Mutating a nanobody against a bacterial OmpA family protein

The target is a bacterial OmpA family protein, possibly a single domain of it. The site spans an exposed β-strand and the helix beside it, and the binder is a 126-residue nanobody.

Target sequence: MAIKVQGYPGSRVVIDGHTDSVGSKEYNQELSVNRAKAVRDYFLTIENLINFQIEIHGYGESQPIAPNETEEGREKNRRVEIIIVP

Starting nanobody: EVQLVESGGGLVQPGGSLRLSCAASGRTDSISNMAWFRQAPGQEREFVAGIMIELNILLYADSVRGRFTNSRDNSKNTLYLQMNSLRAEDTAVYYCAALVGGRGPLGIDTRDYDYWGQGTLVTVSS

Structure prediction before any mutation:
Amino acid sequence: MAIKVQGYPGSRVVIDGHTDSVGSKEYNQELSVNRAKAVRDYFLTIENLINFQIEIHGYGESQPIAPNETEEGREKNRRVEIIIVP
Amino acid sequence: EVQLVESGGGLVQPGGSLRLSCAASGRTDSISNMAWFRQAPGQEREFVAGIMIELNILLYADSVRGRFTNSRDNSKNTLYLQMNSLRAEDTAVYYCAALVGGRGPLGIDTRDYDYWGQGTLVTVSS
């Protein structure tokens, strides 16, 4: 994402990691945090985020957006969500 | 050479739900990013939700956090916006946008997108 919110001082970026239900809940919790951190690091290499407050959260498998019973649903659940808070 | 057609808009009561669809056609294999924007009367288009397709990174405006969900069908050319807990402030024309061959970040500015649909009207009224 091009972080073009310079007109909103004090903007906050929330990065939430998520997994499907394959594996232990404990493994998926750690994976979700690491996934969110990787996305943060990726954007730091291609965008300047120095004026943003960045929050990282991992939710493991606890917040599915699709059924985990199908591979299609599991693909949708393996995701990172980003919220820009002005 | 990408065409976007939105559908699913309508009239709904506060607290209700709608699901918007954006069907893409043309050179869809080159689409890297898709997004929903909305425009209320007298306002500029504002970013609602986006997706970086390859990395499955979803971006949401804070105003729709927890209420709207962006998702893509595995048939691969349709972006959906599930809109729950609708409020009067969500009343707007909703536009689908796409970027072809983009590199890097999700855009929240209208200038970050090359292709646009015609819009679909959502009215939330009691």
């Amino acid at each position: 994402m091009a972080i073009k919110v310079q007109g909103y001082p004090g903007s906050r970026v929330v990065i939430d990691g998520h997994t499907d239900s394959v594996g232990s809940k404990e493994y998926n919790q750690e994976l979700s945090v690491n996934r969110a951190k990787a996305v943060r690091d990726y954007f730091l290499t291609i965008e300047n985020l120095i004026n943003f407050q960045i929050e990282i959260h991992g939710y493991g498998e606890s917040q599915p957006i699709a059924p985990n019973e199908t591979e299609e649903g599991r693909e949708k659940n393996r995701r990172v969500e980003i919220i820009i808070v002005p | 050479e990408v065409q976007l057609v939105e559908s699913g808009g309508g009239l709904v009561q506060p607290g209700g739900s709608l699901r918007l669809s954006c069907a893409a056609s043309g050179r869809t294999d080159s689409i890297s990013n898709m997004a929903w924007f909305r425009q209320a009367p007298g306002q500029e288009r504002e970013f609602v939700a986006g997706i970086m397709i390859e990395l499955n990174i979803l971006l949401y405006a804070d105003s729709v956090r927890g209420r709207f969900t962006n998702s893509r069908d595995n048939s691969k050319n349709t972006l959906y916006l599930q809109m729950n807990s609708l409020r009067a402030e969500d009343t707007a024309v909703y536009y689908c946008a796409a970027l072809v061959g983009g590199r890097g970040p999700l855009g929240i500015d209208t200038r970050d997108y090359d292709y646009w649909g015609q819009g679909t009207l959502v009215t939330v009224s009691s």

Numbering is sequential along each chain, with no antibody scheme. Every structure and change in binding described here is a computed prediction, and nothing has been measured.

At the start, the nanobody's CDR2 loop and adjoining framework pair backbone to backbone with the target's strand at V80 and I82. CDR2 side chains also reach the target's helix at V39, Y42 and F43, with CDR3 alongside. Each variant is compared with the parent, the best design so far.

What does L59N/G104N, in CDR2 and CDR3, do? Result: the variant is predicted to bind much more weakly. Binder L59 lies against the target's I82 and I84, whereas asparagine keeps only I82. N104 picks up the target's I3. A polar amide probably suits the greasy strand residues poorly, though either mutation could contribute.

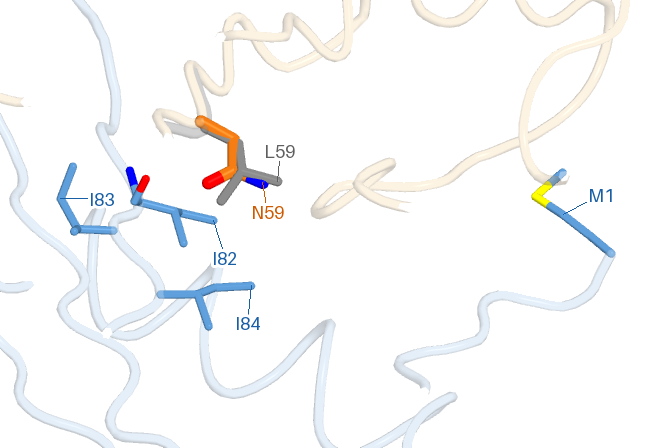
L59N beside target I82 and I84, with the old side chain gray, the new one orange and target residues blue. Each close-up shows one of several predicted models, with close polar atoms joined by dashes; some don't hold up in repeat predictions, and the text doesn't count them.

How does L58F/L59G in CDR2 fare? Result: much weaker binding is predicted. The binder shifts, and F58 keeps its backbone hydrogen bonds but loses contact with the target's E81. Glycine at 59 has no side chain to cover the target's I82 and I84, a likely cost.

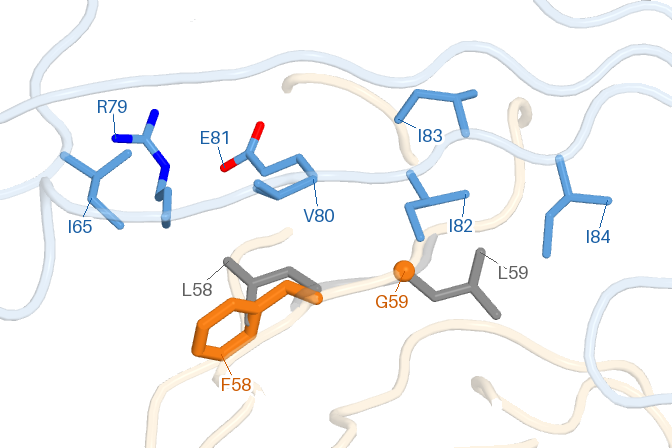
L58F/L59G with target R79, E81, I82 and I84.

What about L55N/N56Q/L59F/L106F, across both loops? Result: predicted binding is about the same. Binder position 55 lets go of the target's Y42, and 56 loses its hydrogen bonds to R78 and V80. F59 meets the target's F43 and I82, and binder D62 gains a backbone bond to I84, which may offset those losses.

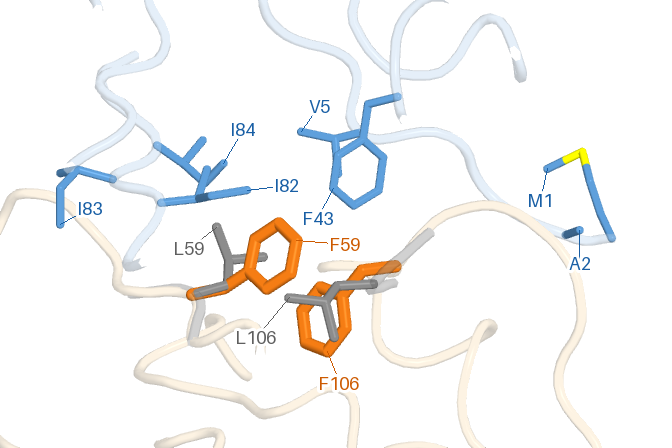
L59F and L106F near target F43, I82 and I84.

What happens with I57L/L59H in CDR2? Result: the variant is predicted to bind far more weakly. The parent's I57 sits between the target's V39 and I82, linking helix and strand. The variant has no reliable modelled placement, so contacts cannot tell us which mutation matters.

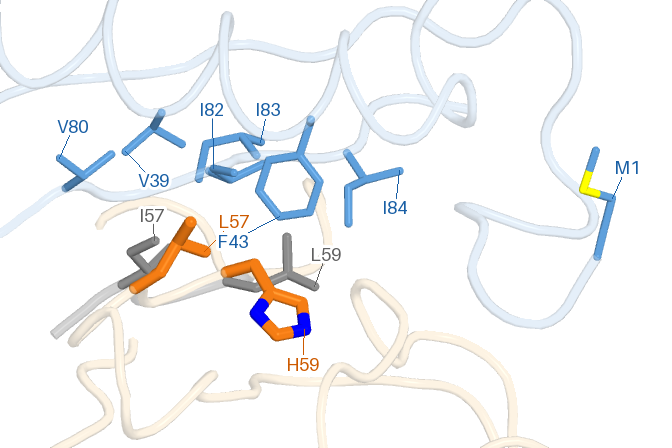
I57L/L59H with target V39, I82 and I84.

And L58P/G104V, one in each loop? Result: it is predicted to bind more weakly. The binder moves, and position 58 loses its backbone bond to the target's V80 and its contacts with R79 and E81. Proline has no backbone NH to donate, which plausibly disrupts strand pairing. V104 finds no lasting partner.

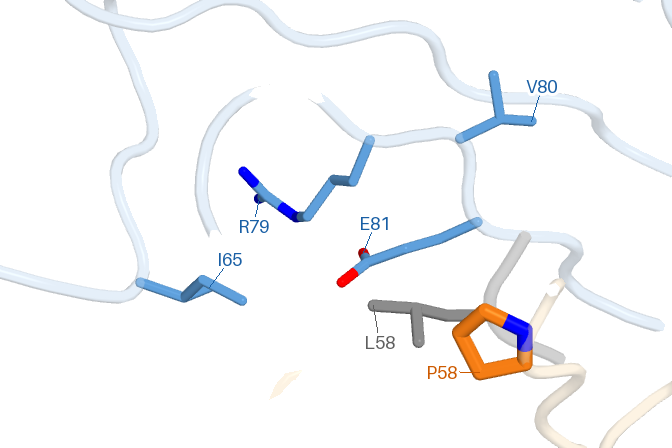
L58P with target R79, V80 and E81.

Where does I57Y/L59V/P105R/L106V lead? Result: predicted binding is weaker. Binder Y57 and V59 keep the old contacts, and the tyrosine adds the target's F43. However, R105 gives up proline's contacts with the target's M1, F43 and I46, V106 settles on V5, and binder N56 loses its bond to R78. No single cause stands out.

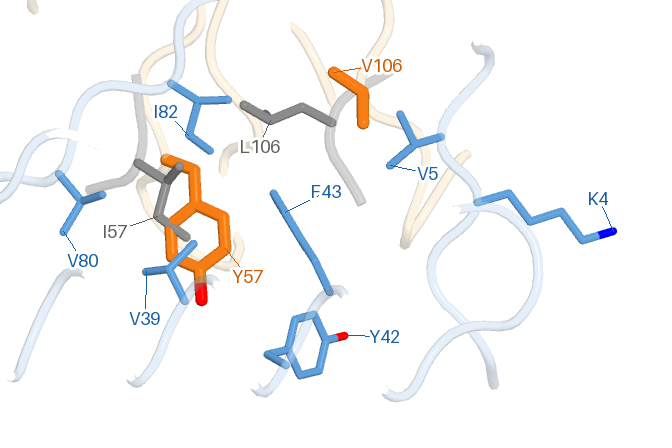
I57Y and L106V with target V5, V39, F43 and I82.

What comes of I57Q/L58Y in CDR2? Result: the model predicts much weaker binding. No dependable arrangement of the complex emerges. Glutamine would bring a polar group between the target's V39 and I82, a plausible penalty that cannot be separated from the effect of the tyrosine.

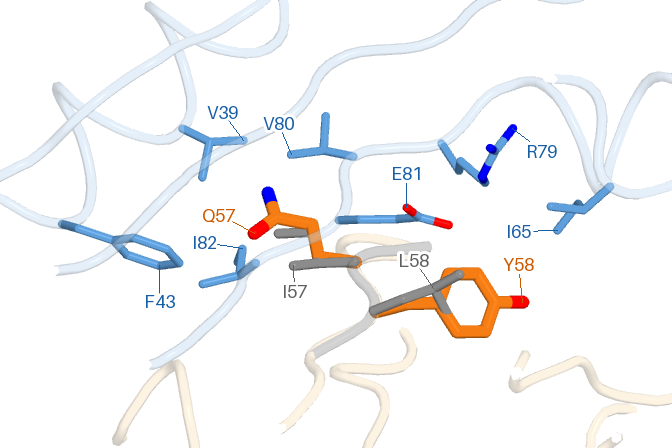
I57Q/L58Y with target V39, R79, E81 and I82.

How about N56D/L58F/L59Y/L106F? Result: this variant is predicted to bind more weakly. Binder F106 reaches a hydrophobic patch including the target's V13, F43 and L49. But the binder shifts, D56 and F58 no longer bond to the target's V80, and binder I57 leaves V39. The CDR3 gain apparently cannot make up for a loosened CDR2.

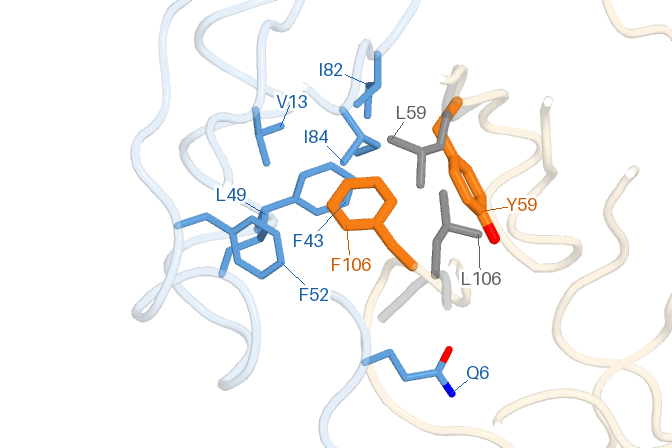
L59Y and L106F near target V13, F43, L49 and I82, with the old binder overlaid on the new pose.

What does L59M/D109E, in CDR2 and CDR3, change? Result: it is predicted to bind more tightly and becomes the parent. Flexible, nonpolar M59 keeps the target's I82 but not I84, and neither acid at 109 has a stable contact. Binder D62 gains a backbone bond to the target's I84, but weaker variants have that too, so the contacts leave the gain unexplained.

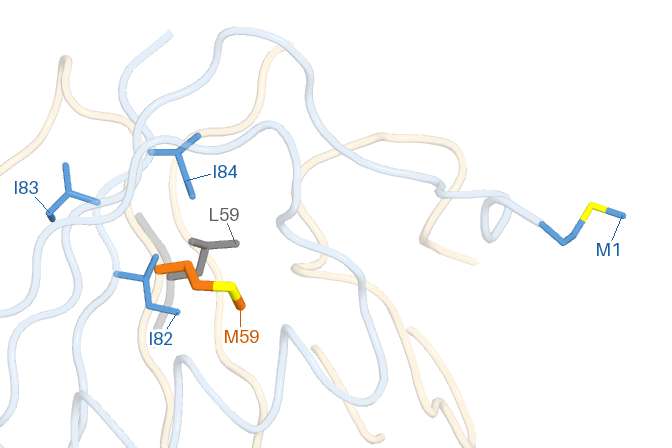
L59M beside target I82 and I84.

How does M52I/R111S, in the same two loops, compare? Result: predicted binding is essentially unchanged, so the parent stays. Isoleucine rests on the target's F43 as methionine does, suggesting that either nonpolar side chain serves. Serine gives up only a glancing contact with the target's Q6.

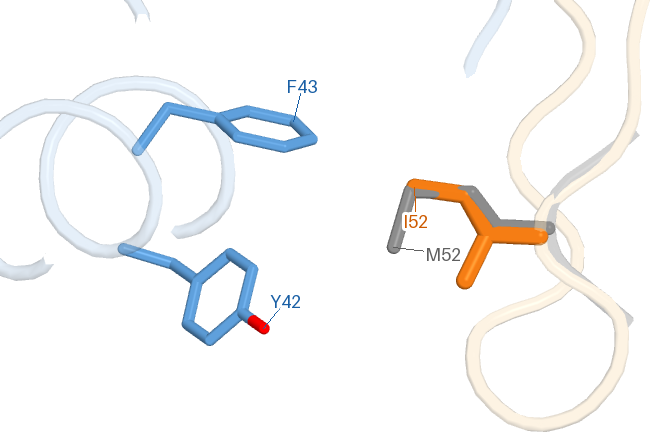
M52I with target Y42 and F43.

What about G104I/P105G in CDR3? Result: the variant is predicted to bind about as tightly as the parent. Binder I104 adds a contact with the target's I46, while glycine, like the proline before it, only brushes the region around F43. This stretch of loop seems tolerant.

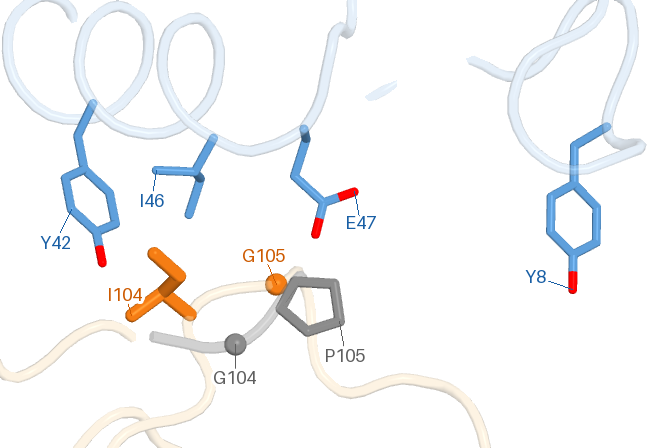
G104I/P105G near target Y42, I46 and E47.

What follows from L58I/L106I/G107K/R111Q? Result: binding is predicted to weaken. Binder I58 trades the target's E81 for R79, and I106 keeps F43 while adding E47. K107 and Q111 make no lasting contact. Binder N56 loses its bonds to the target's E75 and V80, which may be the cost.

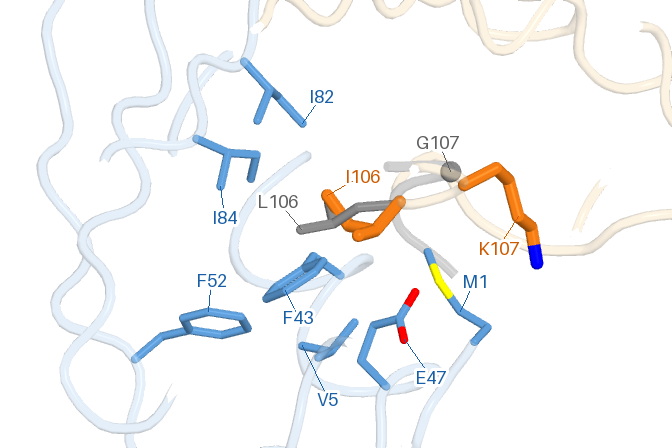
L106I and G107K near target F43 and E47.

How do two aromatics in CDR3, P105F/L106W, fare? Result: the pair is predicted to bind more weakly. F105 reaches the target's V5, and W106 leaves F43 for V13, L49, I82 and I84. These added hydrophobic contacts do not explain the decline, although losing the target's F43 or proline's rigidity might.

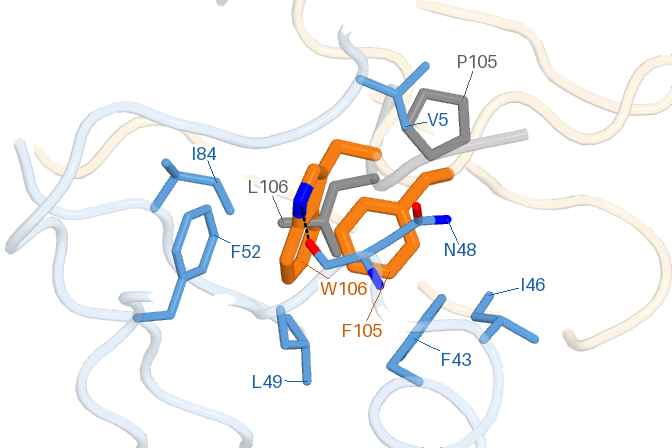
P105F/L106W with target V5, F43, L49 and I84.

What is the effect of I57S/L106F/I108F/E109D? Result: far weaker binding is predicted. Small, polar S57 only grazes the target surface that isoleucine covers at V39, F43 and I82, and binder L58 and Y60 lose the target's E81. F106 spreads across the hydrophobic patch and F108 keeps the target's I84, so position 57 is the likeliest cause.

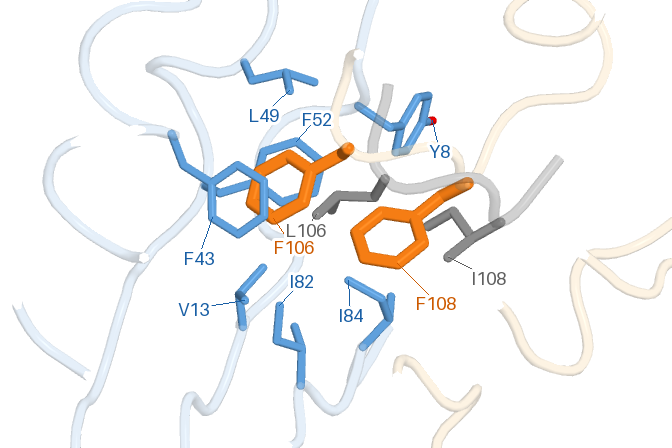
L106F and I108F with target V13, F43, L49 and I84.

And I57P/I108Y, in CDR2 and CDR3? Result: it is predicted to bind much more weakly. Y108 keeps the target's I84, but P57 holds only I82, losing V39 and F43. Binder N56 also loses its bonds to the target's E75, R78 and V80, suggesting that proline distorts this part of CDR2.

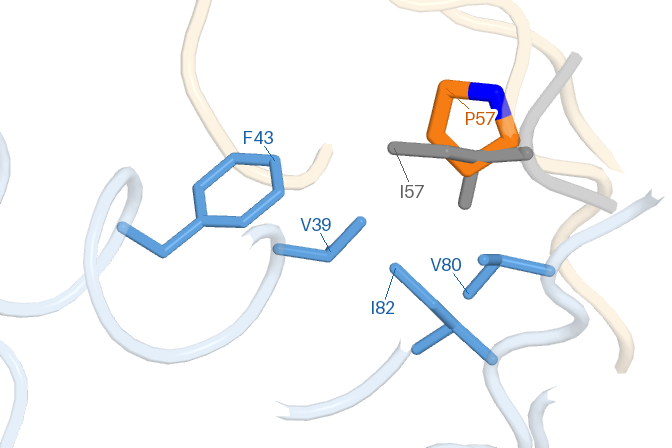
I57P with target V39, F43, V80 and I82.

What does I108P/E109W do in CDR3? Result: the prediction is weaker binding. Proline still meets the target's I84 and tryptophan adds Q6, but binder L106 comes off the target's F43 as binder P105 moves onto it. The loop may be rearranged unfavorably.

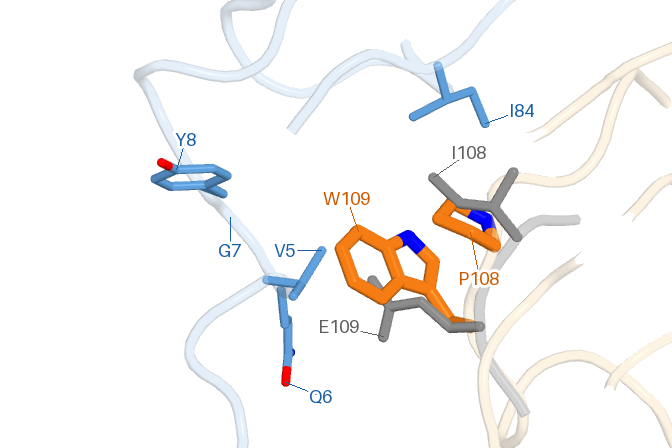
I108P/E109W with target V5, Q6 and I84.

How does N33R/L55M/M59L/P105G, spanning all three CDRs, perform? Result: it is predicted to bind more tightly and becomes the parent. R33 has no stable target contact, M55 keeps the target's Y42, and the restored L59 keeps I82. G105 lightly touches the target's F43, I46 and N48. Glycine may let CDR3 settle, but P105G also appears in a variant with no predicted gain, and no mutation can be credited alone.

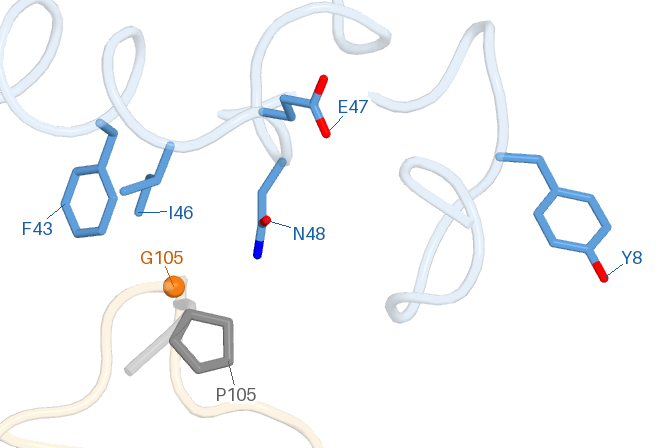
P105G near target F43, I46 and N48.

What about N56D/I57F/L58N/G104N? Result: this variant is predicted to bind far more weakly. Binder F57 adds the target's Y42 and F43, and N104 rests on I46. Yet D56 loses all of asparagine's hydrogen bonds, and N58 loses the target's V80 and E81. Aspartate cannot donate a side-chain hydrogen bond to a backbone carbonyl, which may help undo the pairing.

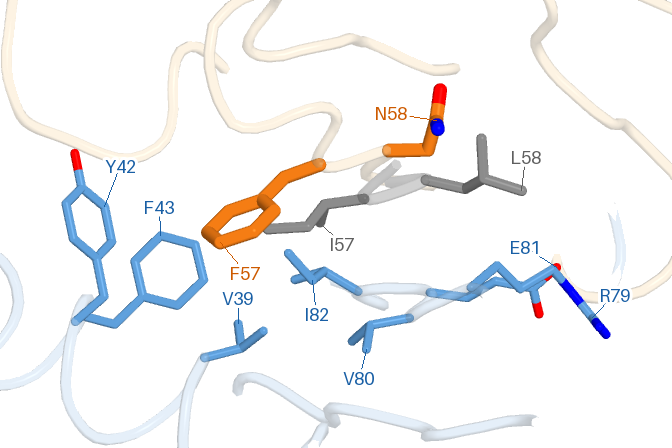
I57F and L58N with target V39, Y42, F43, V80 and E81.

The best design carries N33R/L55M/P105G/D109E. It is predicted to bind much more tightly than the start, with a confidently modelled interface.

Final nanobody: EVQLVESGGGLVQPGGSLRLSCAASGRTDSISRMAWFRQAPGQEREFVAGIMIEMNILLYADSVRGRFTNSRDNSKNTLYLQMNSLRAEDTAVYYCAALVGGRGGLGIETRDYDYWGQGTLVTVSS

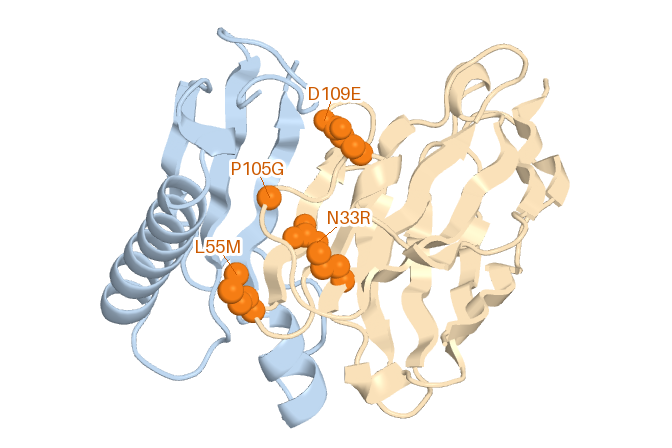
The final complex, with the target pale blue, the binder pale orange and side chains that differ from the start as orange spheres.

Against this target, the predictions favor an unbroken backbone pairing of binder N56, L58, Y60 and D62 with the target's V80, I82 and I84. They favor keeping I57 between the target's V39 and I82, and L58 against E81. Every variant altering either is predicted to bind more weakly, though always alongside other mutations. Binder position 59 does best with leucine or methionine over the target's I82. Asparagine at 56 offers hydrogen bonds to the backbone of the target's E75 and R78, although one variant with glutamine holds level.

Around that core, the predictions favor moderate nonpolar side chains: methionine or isoleucine at binder 52 on the target's F43, methionine or leucine at 55 on Y42, leucine at 106 among F43, L49 and I84, and isoleucine at 108 on I84. Binder E109 ends up hydrogen bonded to the backbone of the target's V5. The predictions argue against proline in the paired strand, aspartate at 56, polar residues at 57 to 59 and glycine at 59. Larger aromatics in CDR3 often add contacts, but no variant carrying them is predicted to bind more tightly.